# Designing a nanobody against a STAS/SEC14 domain-containing protein

The target was a STAS/SEC14 domain-containing protein from Cytophagales, possibly a single domain of it.

Target sequence: MITEVFSAPYATASYDSETLCITLVWNGSPTKDEYKQPFLAMIAFGRKTRVDSMLSDISQQGIISPDNRKWFEKEMMPQAVEAGLKRAAIVTNGNAFKLYYINLILSAVNKFPIVTKLFNKRPEAYEWLHSFQVAAVKK

Starting nanobody, numbered sequentially rather than by an antibody scheme: QVQLQESGGGLVQAGGSLRLSCAASGSTDNIDAMGWYRQAPGKQREFVAISGSEMTLYAGSVKGRFTISRDNAKNTVYLQMNSLEPEDTAVYYCNVIADVREYWGQGTQVTVSA

Computed backbone of the complex, before any changes:
């Protein structure tokens, strides 16, 4: 079952209950406040619903301010860990400006107990995330 | 605004070396990273190398052969290209990341003859 977690012109987030995965897709360059909104929505959702993994597709994302990068590391990441996130996949389009930016983000995420990997295509990212999934045990 | 000027391109035989330079001028106070991309005829522009304040990255195809370096006092990035192959033939573009903006040079041609 697919549930909408967040929807705006600049980003959408959806949850798949079969895989316990949120997919976040960025569209364009968010403002400083807009950058925070899908993350805050996903954290609130993850407090009420088990979320094991996340895919963030930044292939169409624009430049993110230094302030938002600091917020991501200092404010968002601790809350994601507390909410139980285990794994993250980041999907890019190979834009090299984004490669430097992405590696700054990976450096920040690697300070936390979240297994993170970079991909150029969504299907490969999902395959990797699903390799960790355990089907819900019927009781 | 940041303006970029590349130099050091040219014609070289396979196995040879070249050193590219790119000098940044204008509003250079917030430079986070400087790097190089290349575009061969009929292909998409591809990443070569980038040097930032926190890390340096290389494309797999050039790792071990190319070395990126910076002179921060001159706001200049260099690309030392050794063991050049015909497949390295491309226009090489300087790329600068300053704050949230990305700047590109006009490009310099590198041609590696077999």
């Amino acid at each position: 079952m697919i549930t909408e977690v967040f929807s705006a012109p600049y980003a959408t987030a959806s949850y798949d209950s079969e895989t316990l995965c949120i997919t976040l897709v960025w569209n364009g360059s968010p403002t400083k406040d807009e950058y925070k909104q899908p993350f805050l929505a996903m954290i609130a959702f993850g407090r009420k619903t088990r979320v094991d993994s996340m895919l963030s597709d930044i292939s169409q994302q624009g430049i993110i301010s230094p302030d938002n990068r600091k917020w991501f590391e200092k404010e968002m990441m601790p809350q994601a860990v507390e909410a139980g996130l285990k794994r993250a996949a980041i999907v890019t389009n190979g834009n090299a400006f984004k490669l430097y930016y992405i590696n700054l983000i990976l450096s920040a995420v690697n300070k936390f107990p979240i297994v993170t990997k970079l991909f150029n295509k969504r299907p490969e990212a999902y395959e990797w995330l699903h390799s960790f999934q355990v089907a819900a045990v019927k009781k | 605004q940041v303006q970029l000027q590349e130099s050091g391109g040219g014609l070289v035989q396979a196995g040879g070396s070249l050193r590219l330079s790119c000098a940044a001028s204008g509003s250079t106070d917030n430079i986070d990273a400087m790097g190089w991309y290349r575009q061969a005829p009929g292909k998409q522009r591809e990443f070569v190398a980038i040097s930032g304040s926190e890390m340096t990255l290389y494309a797999g195809s050039v790792k071990g052969r190319f070395t990126i370096s910076r002179d921060n006092a001159k706001n200049t990035v260099y690309l030392q290209m050794n063991s050049l192959e015909p497949e390295d033939t491309a226009v090489y573009y300087c790329n600068v990341i300053a704050d949230v903006r990305e700047y590109w040079g006009q490009g310099t041609q590198v041609t590696v003859s077999a």

All structures and outcomes described here were computed, and none was checked by experiment.

## The CDR2 and CDR3 loops

Trial 1 combined I50T and L57V in the binder's CDR2 with V100G in CDR3, and was predicted to yield a looser binder. All three mutations removed nonpolar bulk, but neither this variant nor the starting sequence could be placed reliably on the target, so no contact could explain the difference. The starting sequence remained the parent sequence.

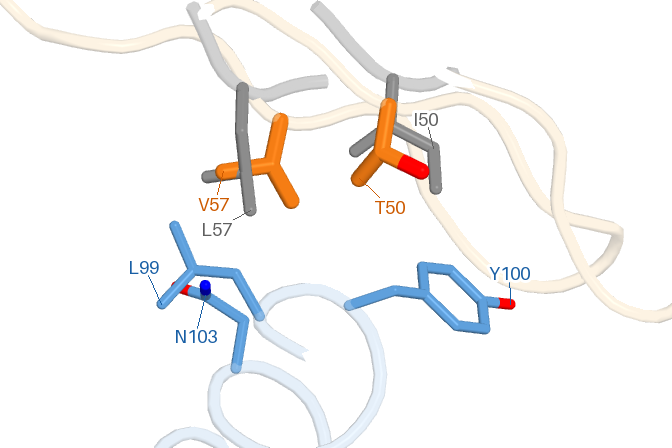
Mutations L57V and I50T near target L99, Y100 and N103, with old side chains in gray, new ones in orange and target residues in blue. In every panel, a dashed line is a polar contact in that particular model; the text follows the consensus of the predictions, so the two can differ.

Trial 2 tested D99Y in CDR3, and the verdict was a predicted gain. A defined complex emerged, with the tyrosine lying against target S65 and P66, where a loop runs into a helix. Aromatic rings pack well on proline, and this one probably supplied a surface that the small, charged aspartate could not. The variant became the parent sequence.

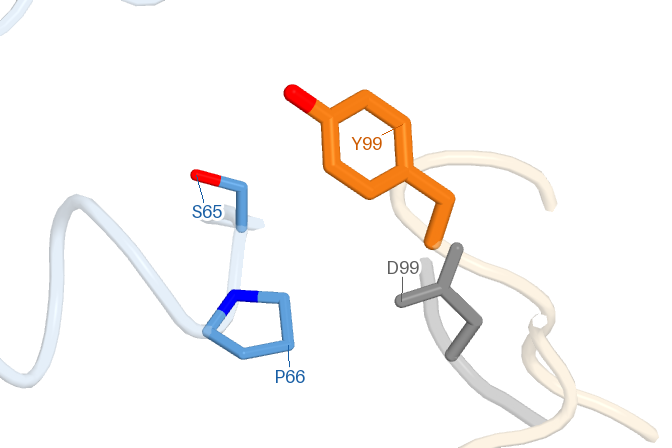
Mutation D99Y beside target S65 and P66.

Given G52F in CDR2, the mutation of trial 3, the model expected greatly diminished binding. The glycine had only grazed target Y100, and with phenylalanine there was no longer a reliable placement. The ring may have lacked room, or the loop may have needed the backbone freedom of glycine. The mutation was dropped.

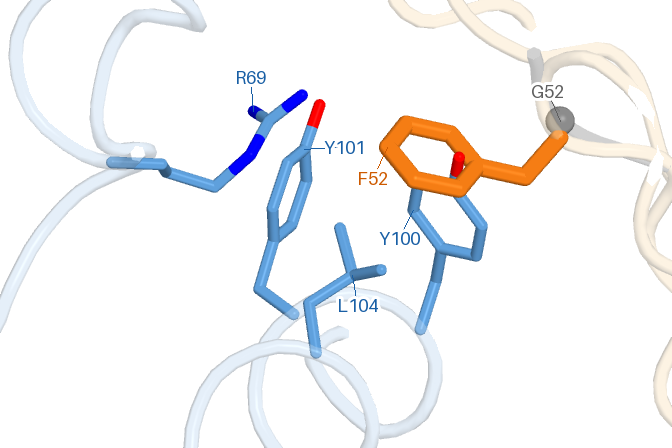
Mutation G52F, laid onto the parent sequence's pose, with target R69, Y100, Y101 and L104.

## Around target R69, Y100 and I63

In trial 4, D32E in CDR1 gave predicted binding about equal to that of the parent sequence. The longer acid preserved the salt bridge to target R69 and also packed against target Y100, but binder E54 lost its own bridge to R69. These changes may have cancelled, and D32 was kept.

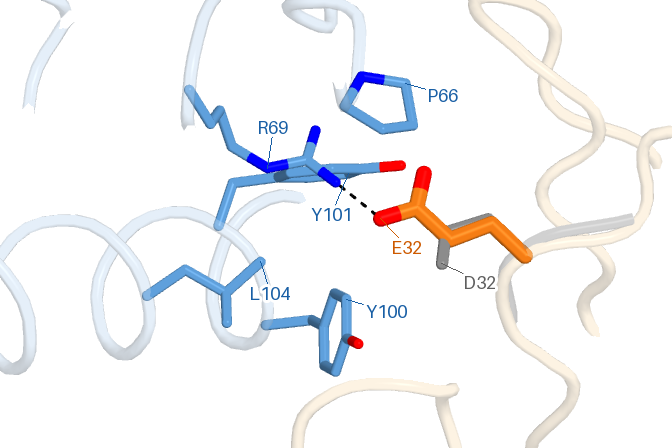
Mutation D32E among target P66, R69, Y100, Y101 and L104.

Trial 5 examined I50M in CDR2, which was predicted to be roughly neutral. Methionine rested on target Y100 just as isoleucine had, suggesting that either a branched or a flexible hydrophobic chain could cover this ring. The parent sequence stayed unchanged.

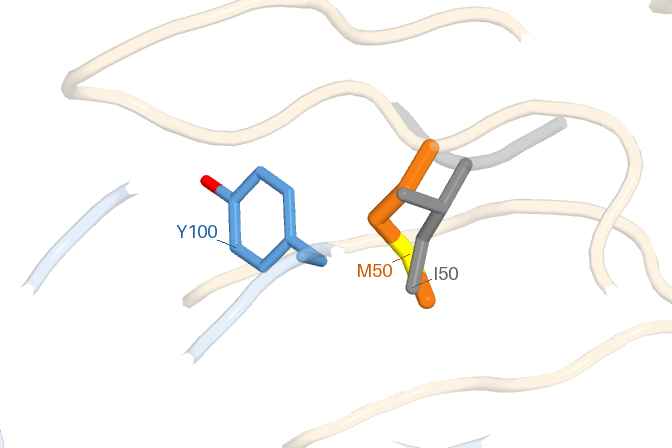
Mutation I50M beside target Y100.

With R101L in CDR3, trial 6 left the expected binding essentially unaltered. Arginine and leucine both made only glancing contact with target I63, which probably explained why removing a positive charge mattered so little. The mutation was not retained.

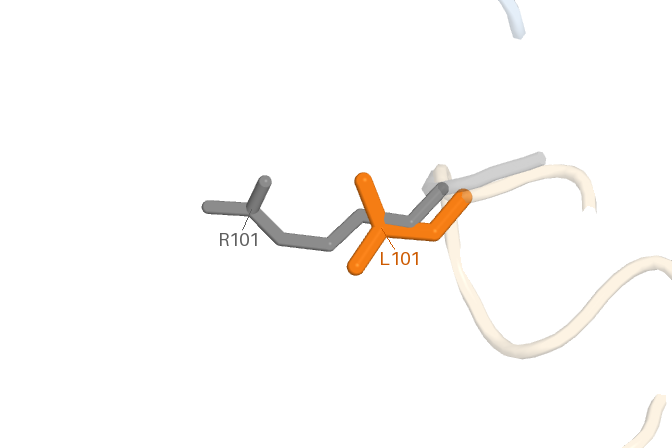
Mutation R101L, with no target residue near enough to be drawn.

Trial 7 applied D32Q in CDR1 with R101L and E102L in CDR3, yielding a binder predicted to be about equivalent to the parent sequence. Glutamine exchanged the salt bridge to target R69 for a hydrogen bond and packed on target P66. Binder L101 made no lasting contact, while binder L102 packed on target I63, which the glutamate had only brushed. The added packing may have offset the lost charge pair. None of the three was kept.

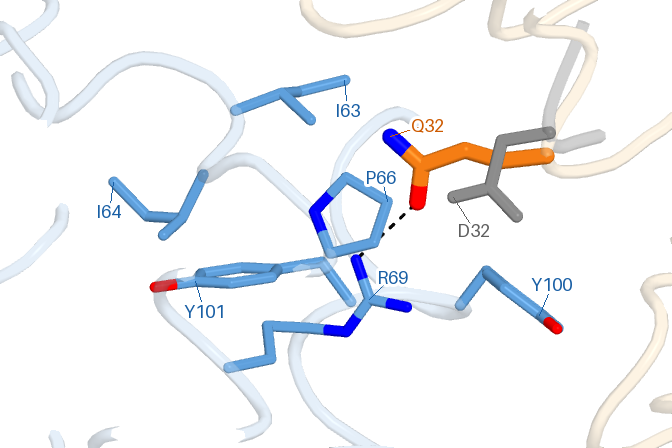
Mutation D32Q with target I63, I64, P66, R69, Y100 and Y101.

## Binder position 97 and the CDR2 contact surface

Trial 8 introduced I97N in CDR3, and the result was a large predicted loss. Isoleucine had packed against target I63 and Y101, whereas the asparagine variant could not be positioned with confidence. A polar amide was probably a poor partner for these largely nonpolar side chains, since burying it costs hydrogen bonds to water. The mutation was rejected.

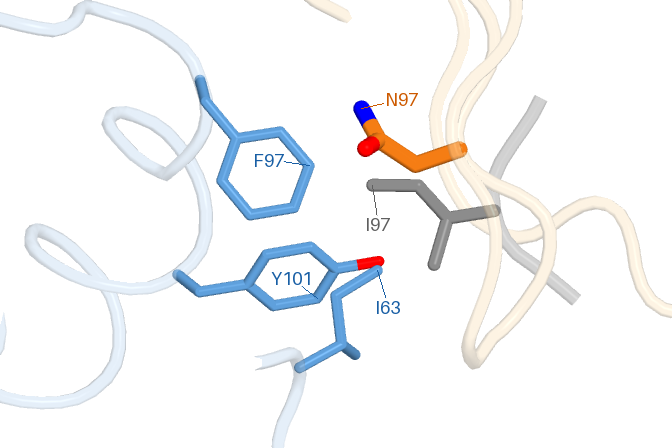
Mutation I97N near target I63, F97 and Y101.

For trial 9, which combined G52V, E54I and M55H in CDR2, the model expected much weaker binding. In the parent sequence, E54 had paired with target R69 and packed on target L104, while M55 lay across target Y100, N103 and L104. The variant had no dependable binding position and was discarded. Replacing G52 echoed trial 3, but the three effects could not be separated.

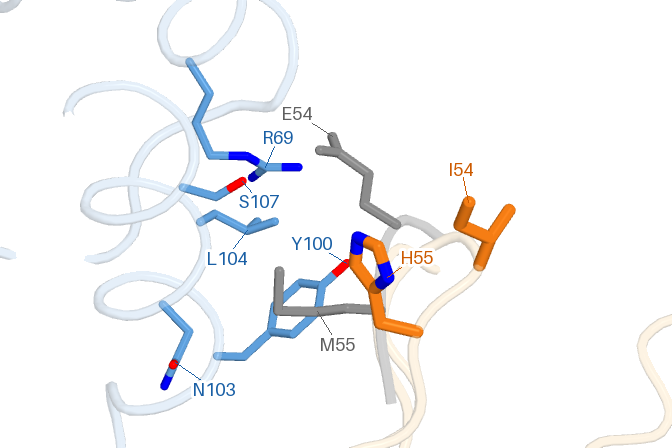
Mutations M55H and E54I, laid onto the parent sequence's pose, with target R69, Y100, N103, L104 and S107.

In trial 10, E54V and M55V in CDR2, together with I97H in CDR3, were predicted to give a far looser binder. Again no reliable complex emerged. The valines removed the acid facing target R69 and shortened the chain covering the target helix at Y100 to L104, while histidine put a polar ring where isoleucine had met target I63 and Y101. Any of these could have contributed, and all were dropped.

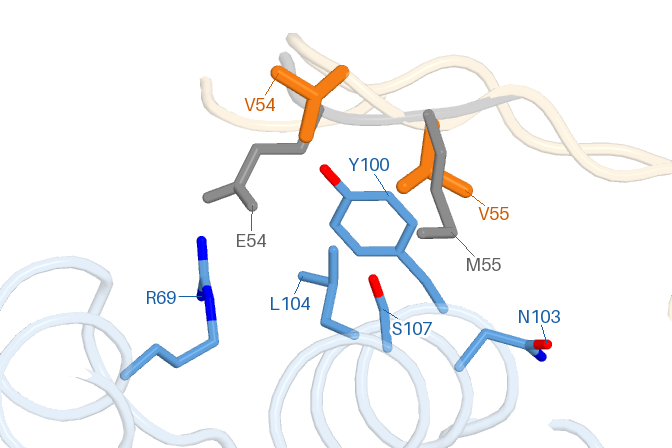
Mutations M55V and E54V, laid onto the parent sequence's pose, with target R69, Y100, N103, L104 and S107.

Trial 11 tested L57M in CDR2, with a roughly neutral predicted outcome. Leucine had packed on target Y100 and N103, and methionine kept both while also reaching target L99. The extra contact brought no evident benefit, so L57 stayed.

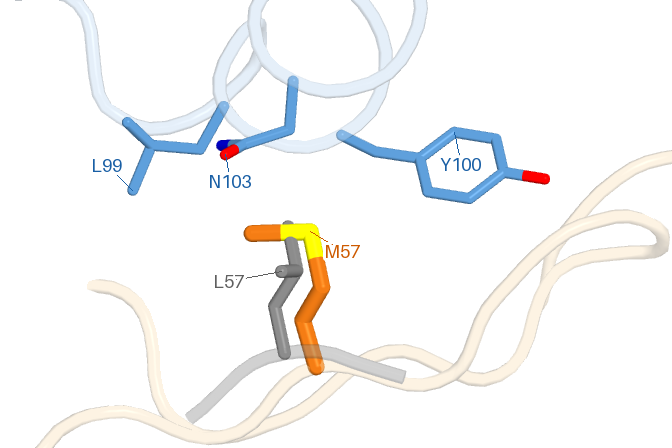
Mutation L57M beside target L99, Y100 and N103.

Given E54S in CDR2 with I97V and R101E in CDR3, the model expected improved binding in trial 12. Position 54 gave up its salt bridge to target R69 and its packing on target L104, but formed a backbone hydrogen bond to target Y100. Valine preserved the contacts with target I63 and Y101, binder E101 had no persistent contact, and binder L57 now reached target L99. CDR2 may have settled more favorably against the helix, although no single mutation could be credited. All three entered the parent sequence.

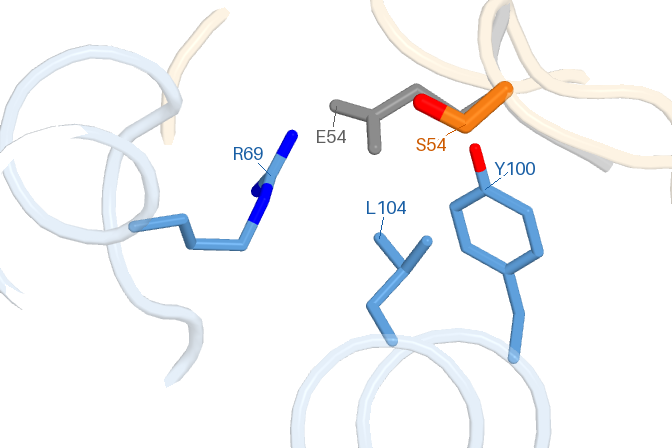
Mutation E54S with target R69, Y100 and L104.

## The target helix from A96 to L104

Trial 13 brought together A33P in CDR1, M55Y in CDR2 and N95T in CDR3, and was predicted to yield a looser binder. Proline extended the packing of position 33 from target Y100 to F97 and Y101, and threonine met target F97 where asparagine had made no stable contact. Binder Y55 kept the methionine's packing and added hydrogen bonds to target N103 and the backbone of target Y100.

However, binder D32 lost both its salt bridge to target R69 and its hydrogen bond to target Y101, and framework Y37 stopped packing on target F97. These losses may have outweighed the new contacts, and the variant was set aside.

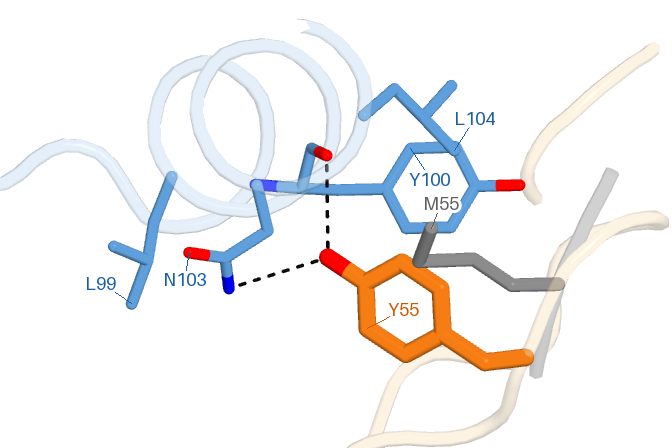
Mutation M55Y with target L99, Y100, N103 and L104.

Trial 14 combined S53N, S54E and M55Y in CDR2, and the verdict was a predicted gain. Position 53, which had scarcely reached target Y100, now made a backbone hydrogen bond to it. The restored E54 kept the serine's backbone bond and packed on target L104. Binder Y55 packed on target Y100 and L104 and again hydrogen-bonded to N103 and the Y100 backbone.

Elsewhere, binder Y99 gained a hydrogen bond to target D67, while binder A33, F47 and L57 lost packing on target Y100, L99 and N103, respectively. The richer hydrogen bonding plausibly outweighed those losses, and the three mutations were carried forward together.

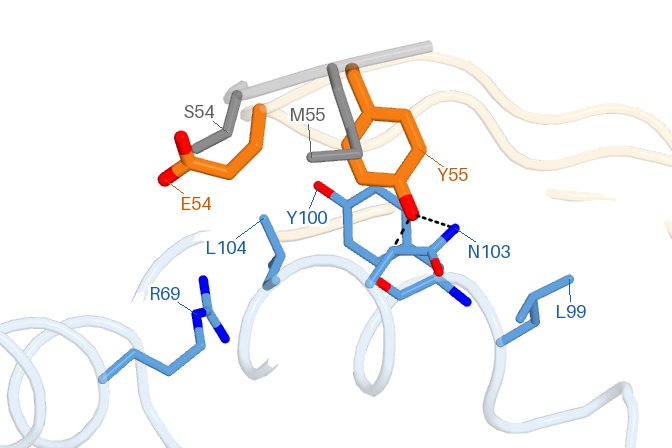
Mutations M55Y and S54E with target R69, L99, Y100, N103 and L104.

With A33P, L57M and N95T in trial 15, the expected binding fell sharply. Binder P33 packed on target F97 and Y100, where alanine had only skimmed target Y101, and T95 again met F97. Binder I50 and V97 also gained packing, although M57 lost the leucine's contact with target L99.

As in trial 13, binder D32 lost its bonds to target R69 and Y101, and this time binder Y37 lost its hydrogen bond to the backbone of target F97. The recurrence implicated A33P, N95T or both, particularly as L57M alone had been neutral in an earlier parent sequence. None was retained.

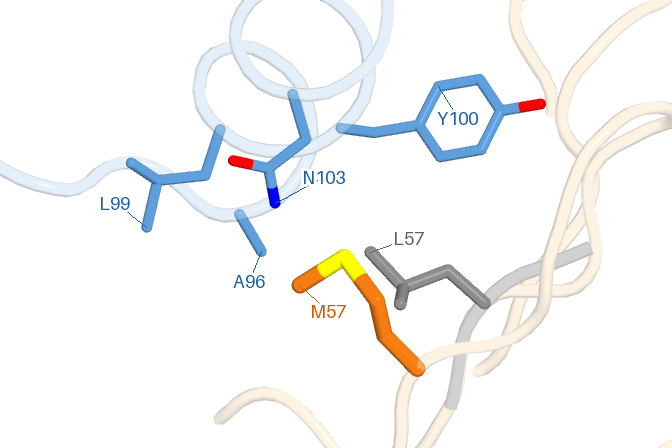
Mutation L57M with target A96, L99, Y100 and N103.

Trial 16 applied Y55I in CDR2 with V97I and Y99D in CDR3, giving a binder predicted to be far looser. It could not be reliably placed on the target. Isoleucine at 97 had been tolerated earlier, so the likelier causes were the loss of binder Y55, with its hydrogen bonds to the helix, and of binder Y99, which had engaged target S65, P66 and D67. The parent sequence was kept.

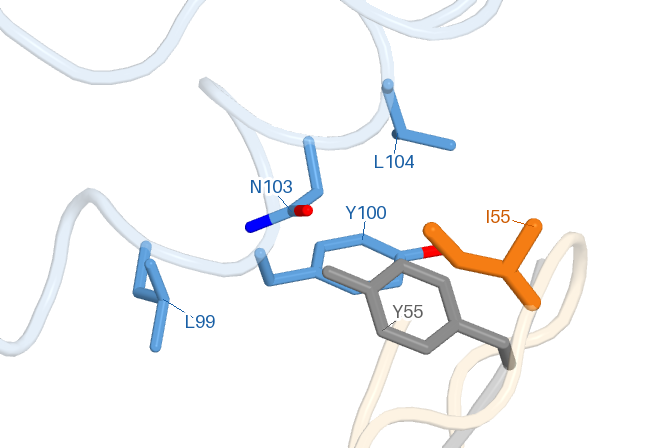
Mutation Y55I with target L99, Y100, N103 and L104.

## What the target wants from a binder

The best design came from trial 14 and differed from the start by S53N, M55Y, I97V, D99Y and R101E. It was predicted to bind far better than the starting nanobody, with moderate confidence in the modelled interface.

Final sequence: QVQLQESGGGLVQAGGSLRLSCAASGSTDNIDAMGWYRQAPGKQREFVAISGNEYTLYAGSVKGRFTISRDNAKNTVYLQMNSLEPEDTAVYYCNVVAYVEEYWGQGTQVTVSA

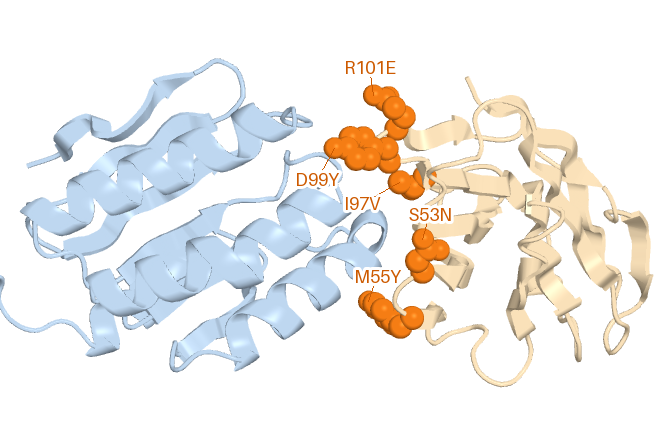
The final complex, with the target in pale blue, the binder in pale orange and side chains that differ from the start as orange spheres.

At the target's I63 to D67 stretch, the predictions favored tyrosine at binder position 99, the only mutation that improved predicted binding on its own. They also favored a branched hydrophobic residue, valine or isoleucine, at position 97 against target I63 and Y101. Binder V100 and E102 added packing on I63, while position 101 tolerated varied side chains.

On the helix, the favored CDR2 surrounded target Y100 with hydrophobic chains at 50 and 57, backbone hydrogen bonds from N53 and E54, and a tyrosine at 55 that also reached target N103 and L104. Framework Y37, R45 and W104 covered target F97, and framework F47 met target A96. Position 32 suited a side chain able to bond with target R69, whether aspartate, glutamate or glutamine.

The predictions argued against a bulky replacement for binder G52, a polar residue at 97, aspartate at 99 and the pairing of A33P with N95T. Extra packing was not enough in itself, and the favored designs added contacts while keeping position 32 engaged with the target.